Biochemist: The target is a protein from the mosquito Nyssorhynchus that contains a von Hippel-Lindau tumour suppressor beta domain.

Target sequence: MANSRAPLKSEQSEIRSFVKYINTTQRPVEVLWVDYSGRASHFKLLQPREFCLVNTYVTHPWRFRDRETGEQMHVRNQTVYMPEPWFTSFDSNGKLTRKEIRIHFPLRTLRENCLWRITELVPGEDGLRVLEIPRILVDELLDRRKNKLAARRS

Our starting minibinder has 65 residues: RPPRYEPPENYRPSIGGENADAMRWLADERGRFDALRSPREEAAFRAESPADADALERMRRLEAQ

Co-folded model of the target and the binder:
């Protein structure tokens, strides 16, 4: 949880980036700009399947969350989108285009879905320890159970 | 310990009006770049946005081939 990475914030840049944020979910998604102070500030609310066109800059982070639940949405399997320079956004006809940035729910692999379900079905740590599965998976299930209990207290 | 600098104007994101406004921005920048007439003007343009100038120069070279 806690780490010592540098704070996420906008840095000054003159390099433009032209993007199209597309809410591919069925939830109202808030598009957040992480400003020069590191605050995630409201930029636009996207209803299901809506999009917005944004003129932004390289080094300006963006985040996305469910307006109603606060769940962090993903772009390209990450919670933060870092815009790319305009000169990387040309189509096959040589025309400058907007990067299409699809906002989606956090993805889980089949493995992750199974592990999640096991923590729902098996009571307590002792139940997990008696499963006839590799120890590395038991350890992972124990970590997931701990994290799940912490999230419910949030 | 007063700061002796005046920070540069911070750029902020904005709502784009149309898909084509990025193309209009590029056309305007290319026009400005192609209208430069002296090494002094070119140096000023590059000082303002070095990465943009490099990209525009690459585009000009490719189009000349």
């Amino acid at each position: 949880m806690a780490n010592s990475r540098a704070p996420l914030k906008s840095e000054q840049s003159e390099i433009r980036s032209f993007v199209k944020y597309i809410n591919t979910t069925q939830r109202p998604v808030e598009v957040l700009w992480v400003d020069y102070s590191g605050r995630a500030s409201h930029f636009k609310l996207l209803q299901p399947r809506e999009f917005c066109l944004v003129n932004t800059y390289v080094t300006h982070p963006w985040r996305f969350r469910d307006r109603e639940t606060g769940e962090q949405m993903h772009v390209r399997n990450q919670t933060v989108y870092m815009p790319e320079p305009w000169f990387t956004s040309f189509d096959s006809n040589g025309k400058l285009t907007r990067k299409e940035i699809r906002i989606h729910f956090p993805l889980r692999t089949l493995r992750e879905n199974c592990l999640w379900r096991i923590t729902e079905l098996v009571p307590g740590e002792d139940g997990l320890r008696v499963l006839e599965i590799p120890r590395i998976l038991v350890d992972e299930l124990l970590d997931r159970r701990k994290n799940k209990l912490a999230a419910r207290r949030s | 310990r007063p700061p002796r600098y005046e920070p540069p104007e911070n750029y902020r994101p904005s709502i784009g009006g149309e898909n084509a406004d990025a193309m209009r921005w590029l056309a305007d920048e290319r026009g400005r770049f192609d209208a430069l007439r002296s090494p002094r003007e070119e140096a000023a343009f590059r000082a303002e946005s070095p990465a943009d100038a490099d990209a525009l120069e690459r585009m000009r070279r490719l189009e000349a081939q």

Where does it sit?

Structural biologist: Across several target strands and their neighbouring loops. The binder's long N-terminal loop runs past target W33, F43 and L53, while its first and third helices cover target F18, W86, F87, F90 and L96. All structures and binding outcomes here are computed, not measured.

Biochemist: Each design is compared with the reference, the best so far. Is M23D with L26F, both in the first helix, an upgrade?

Structural biologist: Yes, it's a predicted upgrade. M23 touched target L96; D23 also reaches K95 and hydrogen-bonds to the L96 backbone. F26 keeps leucine's partners, target W86, F90 and L96, and binder W25 gains contact with L96. An acid suits a nearby lysine and a ring suits an aromatic patch, but neither mutation can take sole credit. Both carry forward.

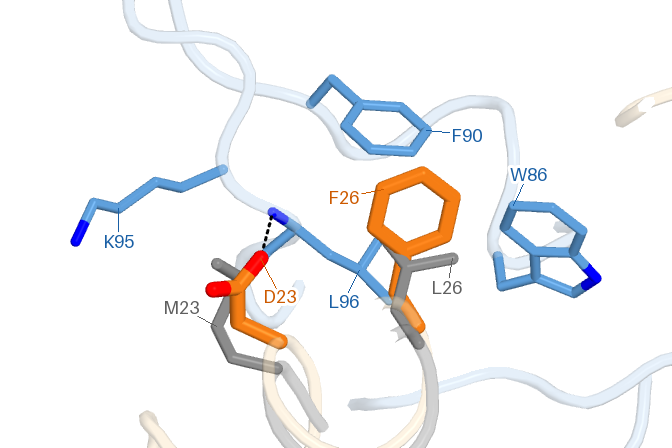
M23D and L26F beside target W86, F90, K95 and L96, with old side chains gray, new ones orange and target residues blue. These views use one predicted model apiece and draw its polar contacts as dashes; the discussion ignores those that don't recur across predictions.

Biochemist: Does N10L, in the long loop, disrupt association?

Structural biologist: No, the predicted association is promoted. N10 has no lasting contact in the reference, whereas L10 rests against target F43 and C52, a natural place for a nonpolar side chain. The pose shifts: binder R12 and P13 leave target W33, R4 pairs its backbone with S13, and Y5 meets Q12 and Y36. The gain may owe much to this rearrangement. This becomes the reference.

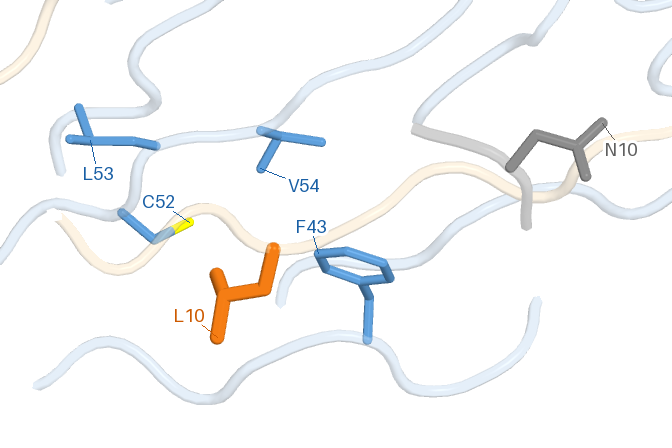
N10L near target F43, C52, L53 and V54, with the old binder overlaid on the new pose.

Biochemist: Does E6Q, earlier in that loop, reduce affinity?

Structural biologist: Yes, it reduces predicted affinity. E6 touches target Y57 and makes backbone hydrogen bonds with S13 and Y36. Q6 holds none of these, and binder R4 and Y5 lose their contacts as the pose shifts. The charge may help position the loop, though no salt bridge explains it.

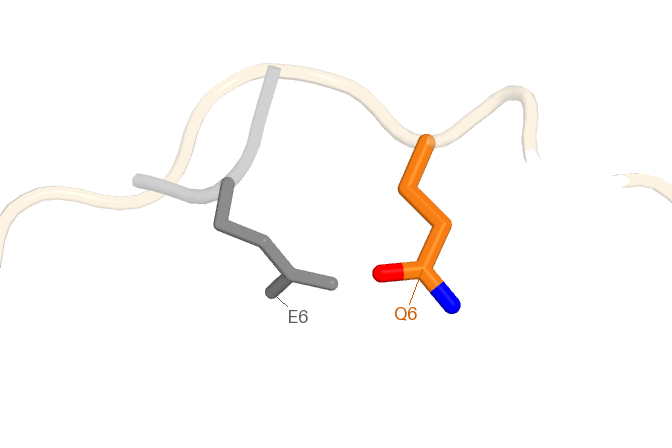
E6Q, with the old binder overlaid on the new pose and no target residue close enough to draw.

Biochemist: Do the loop mutations E6R and E18V together cost us anything?

Structural biologist: Yes, some predicted binding is lost. R6 loses E6's contacts, and the pose shifts. E18 forms a salt bridge with target K20, lies against F51 and L53, and has a backbone hydrogen bond with R98. Short, uncharged V18 only grazes L53 and R98. Either mutation could be responsible.

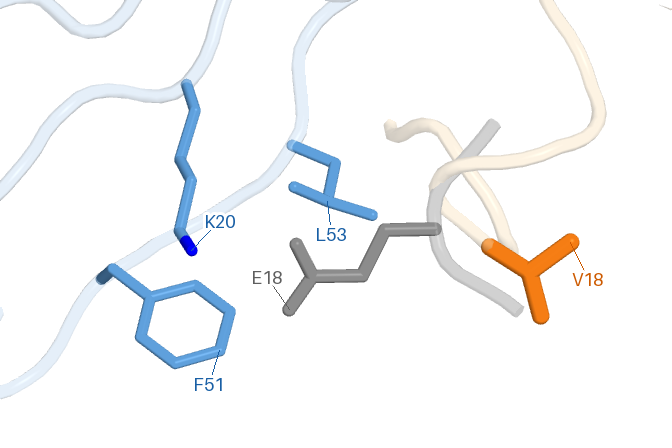
E18V beside target K20, F51 and L53.

Biochemist: Should P8H with Y11I, also in the loop, be considered a gain of binding?

Structural biologist: No, it's predicted to lose binding. P8 nestles among target W33, F43, T56 and W62. H8 keeps those neighbours and adds hydrogen bonds to T56 and H60. I11 retains Y11's backbone pairing with target L53 but trades R98 for N55. Binder R4 and Y5 let go, which may outweigh the new bonds.

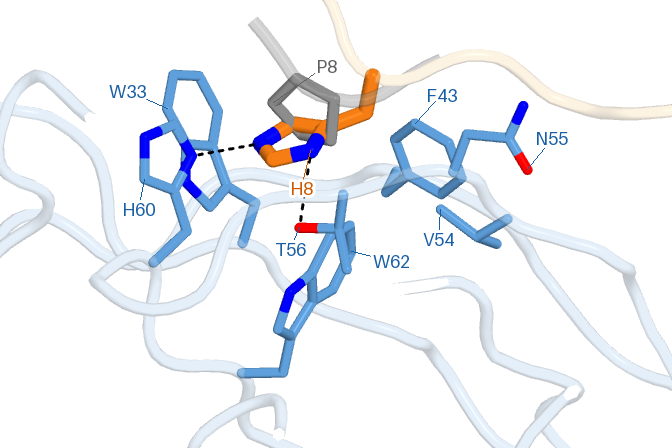
P8H among target W33, F43, T56, H60 and W62.

Biochemist: Is A22G with F26Y, in the first helix, an upgrade?

Structural biologist: No, it's a large predicted downgrade. A22 sits against target F18 and L96, and F26 against W86, F90 and L96. The variant can't be placed reliably, so I can only speculate: glycine removes a methyl group and destabilizes helices, while tyrosine could push a hydroxyl into a nonpolar patch.

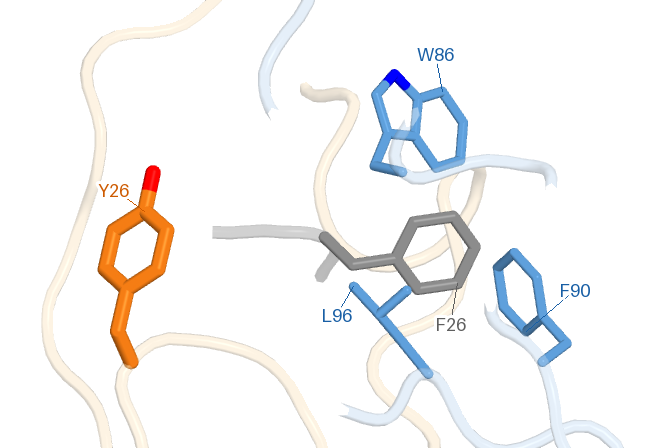
F26Y overlaid on the earlier design's pose, beside target W86, F90 and L96.

Biochemist: Does D23W, in the same helix, disrupt association?

Structural biologist: Yes, the modelled association is disrupted. In the reference, D23 forms a salt bridge with target K95. W23 leans against K95 and L96 but offers no charge, and the pose shifts. The ion pair seems more useful here than bulk.

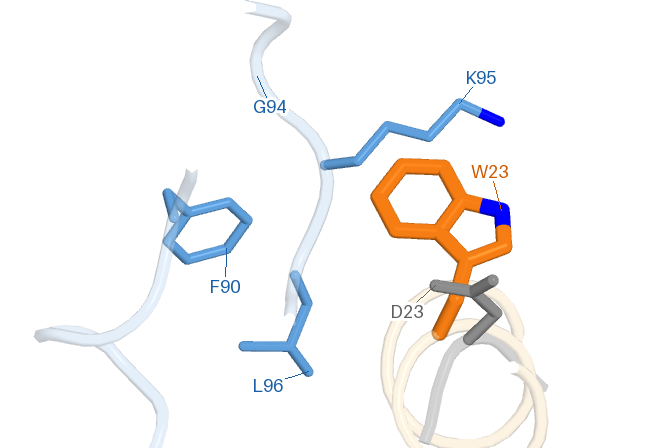
D23W near target F90, G94, K95 and L96.

Biochemist: Does E42L, in the second helix, reduce affinity?

Structural biologist: No, it leaves predicted affinity about as is. Neither side chain makes lasting contact with the target, so the reference stays.

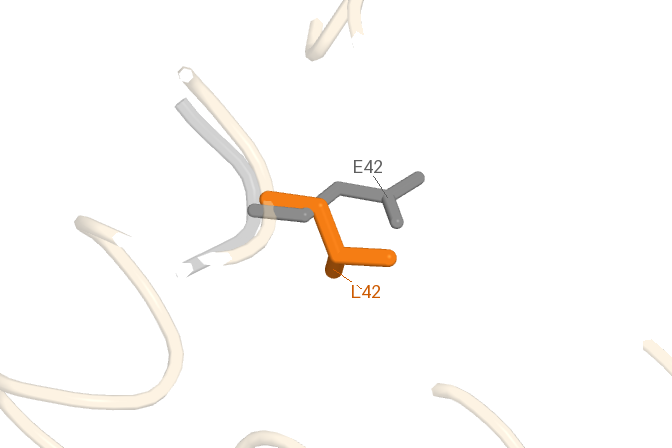
E42L, with no target residue close enough to draw.

Biochemist: Does pairing Y11H in the loop with F26R in the first helix cost us anything?

Structural biologist: Yes, much of the predicted binding is lost. In a different pose, H11 abandons target L53 and R98 for Q12, S13, E14, Y36 and Y57. R26 keeps F90 but loses W86 and L96. A charge probably suits that hydrophobic patch poorly, though the loop mutation may contribute.

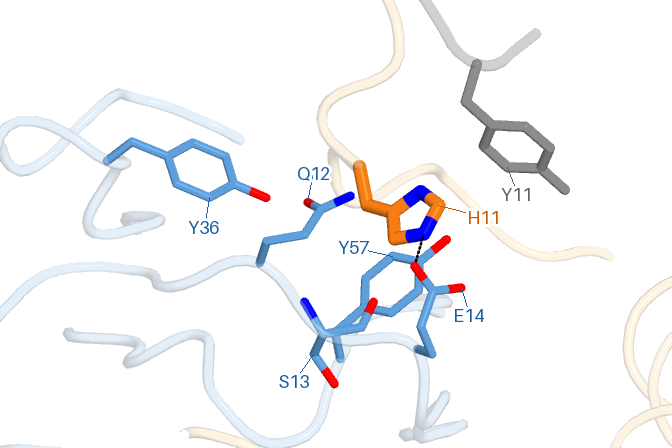
Y11H near target Q12, S13, E14, Y36 and Y57, with the old binder overlaid on the new pose.

Biochemist: Is L10N in the loop, with A22L in the first helix, a gain-of-binding variant?

Structural biologist: No, it loses binding in the prediction. Position 10 leaves target F43 and C52 for Y36, and binder R12 and P13 return to W33, as in the starting design. L22 adds target T97 and R98 to alanine's F18 and L96. Undoing the earlier loop rearrangement could explain the loss, so leucine's own effect is unclear.

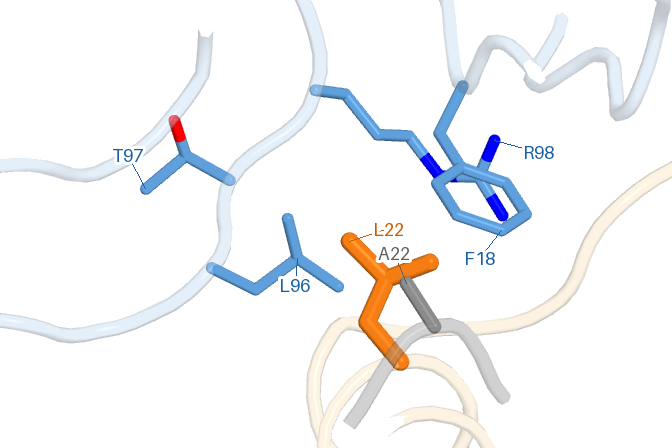
A22L beside target F18, L96, T97 and R98.

Biochemist: Is R4S in the loop, with D52I in the third helix, an upgrade?

Structural biologist: No, the predicted downgrade is large. S4 loses R4's backbone pairing with target S13 and merely brushes Q12. I52 still touches target W86 but cannot make D52's hydrogen bond to it. Binder A51 also loses target I15, and M59 loses W86, so both regions appear to loosen.

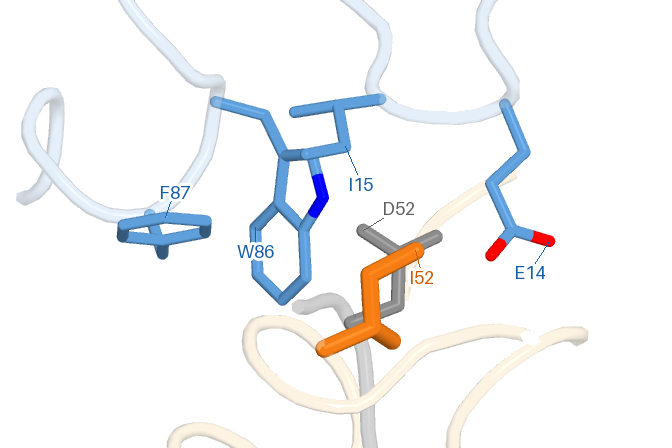
D52I near target E14, I15, W86 and F87.

Biochemist: Does E9D, in the loop, disrupt association?

Structural biologist: No, the predicted association is essentially unaffected. Both residues hydrogen-bond to target N55 backbone to backbone, which a shorter side chain can evidently accommodate. The reference keeps E9.

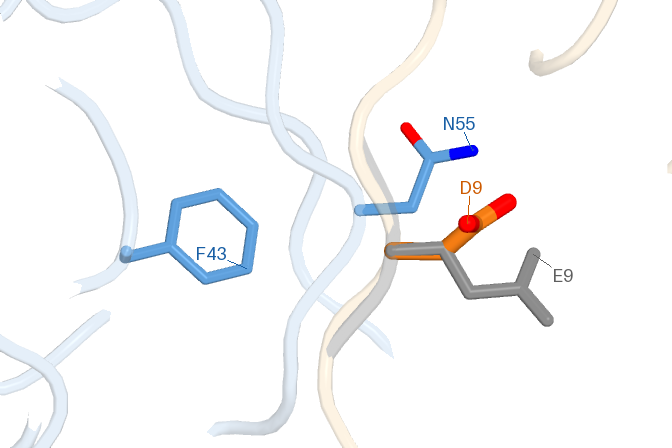
E9D beside target F43 and N55.

Biochemist: Do P8S in the loop and D52F in the third helix reduce affinity?

Structural biologist: Yes, they sharply reduce predicted affinity. Small, polar S8 loses proline's seat among target W33, F43, T56 and W62, and the pose shifts. F52 touches target W86 without the hydrogen bond. Both designs lacking that bond fare far worse, but each carries a second mutation.

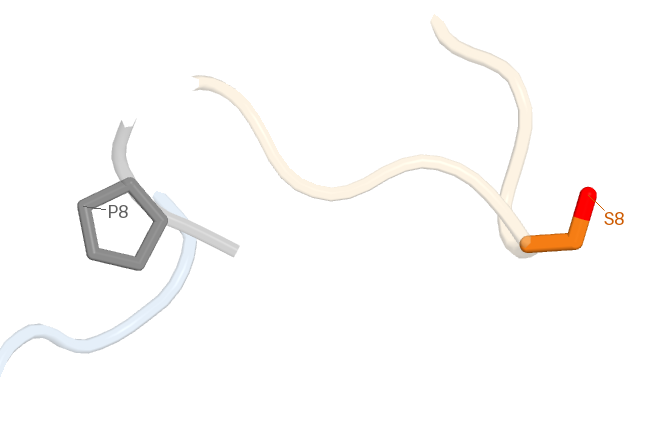
P8S, with the old binder overlaid on the new pose and no target residue close enough to draw.

Biochemist: Does D21F, in the first helix, cost us anything?

Structural biologist: No cost; predicted binding holds. D21 hydrogen-bonds to target N55 and forms a salt bridge with R98. F21 instead lies against F18 and N55, and the ring's contact plausibly offsets the lost polar bonds. Without a gain, D21 stays.

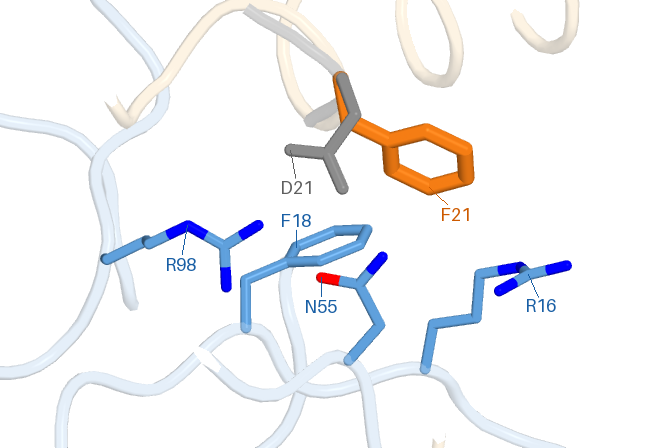
D21F near target R16, F18, N55 and R98.

Biochemist: Should P13E, in the loop, count as a gain of binding?

Structural biologist: No, it's predicted to be neutral. P13 rests against target L53, which E13 only skims. That contact seems to contribute little, and the reference is unchanged.

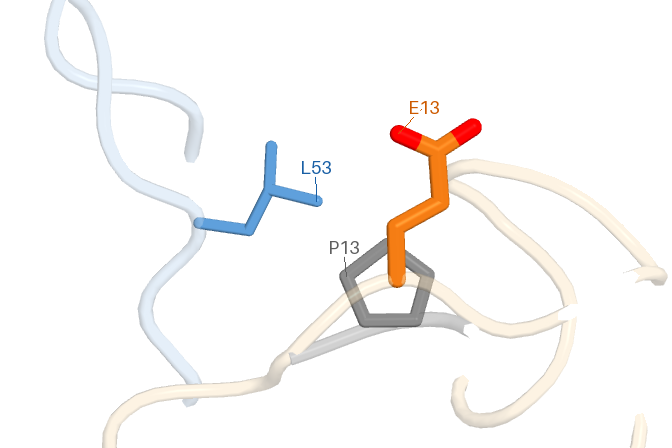
P13E beside target L53.

Biochemist: Is L10E in the loop, with F26L in the first helix, an upgrade?

Structural biologist: No, it's a predicted sideways move. E10 keeps target F43, gives up C52 and forms a salt bridge with K44. L26 touches the same W86, F90 and L96 as F26, while binder Y11 loses R98 and A22 loses L96. Both positions seem to allow alternatives, though a gain at one could mask a loss at the other.

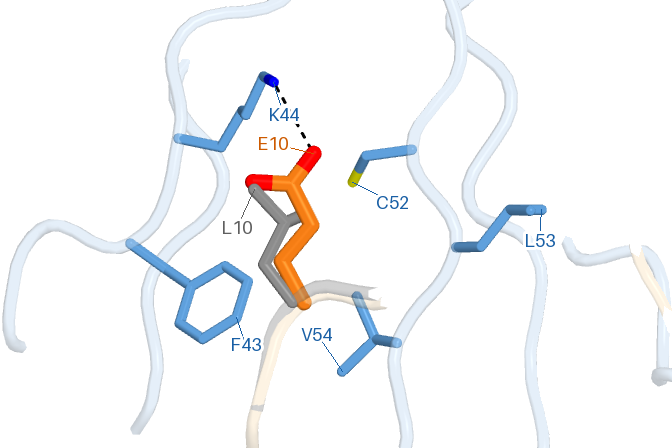
L10E near target F43, K44, C52, L53 and V54.

Biochemist: Which design is best overall?

Structural biologist: The one carrying N10L, M23D and L26F. Its predicted binding is far better than the starting design's, and its interface is modelled with confidence.

Final sequence: RPPRYEPPELYRPSIGGENADADRWFADERGRFDALRSPREEAAFRAESPADADALERMRRLEAQ

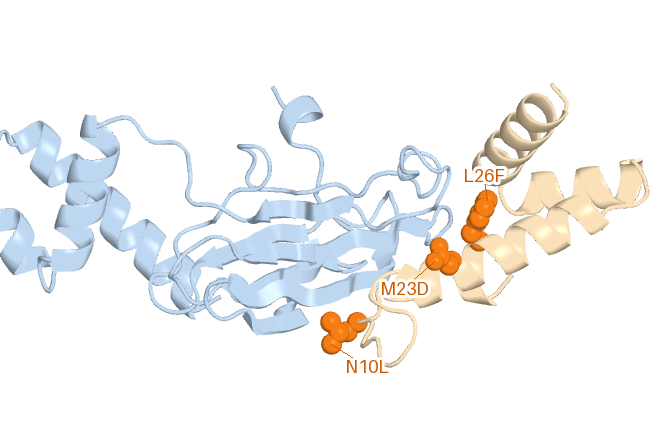
The final complex, with the target pale blue, the binder pale orange and side chains that differ from the start shown as orange spheres.

Biochemist: So what does this target want from a binder?

Structural biologist: The predictions favor a loop laid along the target's strands, with backbone bonds from binder positions 4, 9 and 11. They favor glutamate at 6, proline at 8 against target W33, F43 and W62, and a side chain at 10 that reaches F43, either leucine or possibly glutamate paired with K44.

In the helices, they favor nonpolar cover for target F18, W86, F87, F90 and L96, supplied by binder A22, W25, phenylalanine or leucine at 26, A51, A55, L56 and M59. Around it, the best design has binder E18 and D23 paired with target K20 and K95, and D52 hydrogen-bonded to W86. Positions 9, 13, 21 and 42 tolerate the mutations tried.

The predictions argue against glutamine at 6 and tryptophan at 23. Less certainly, since these mutations come in pairs, they disfavor replacing P8 or Y11, glycine at 22, polar or charged groups at 26, and hydrophobic residues at 52.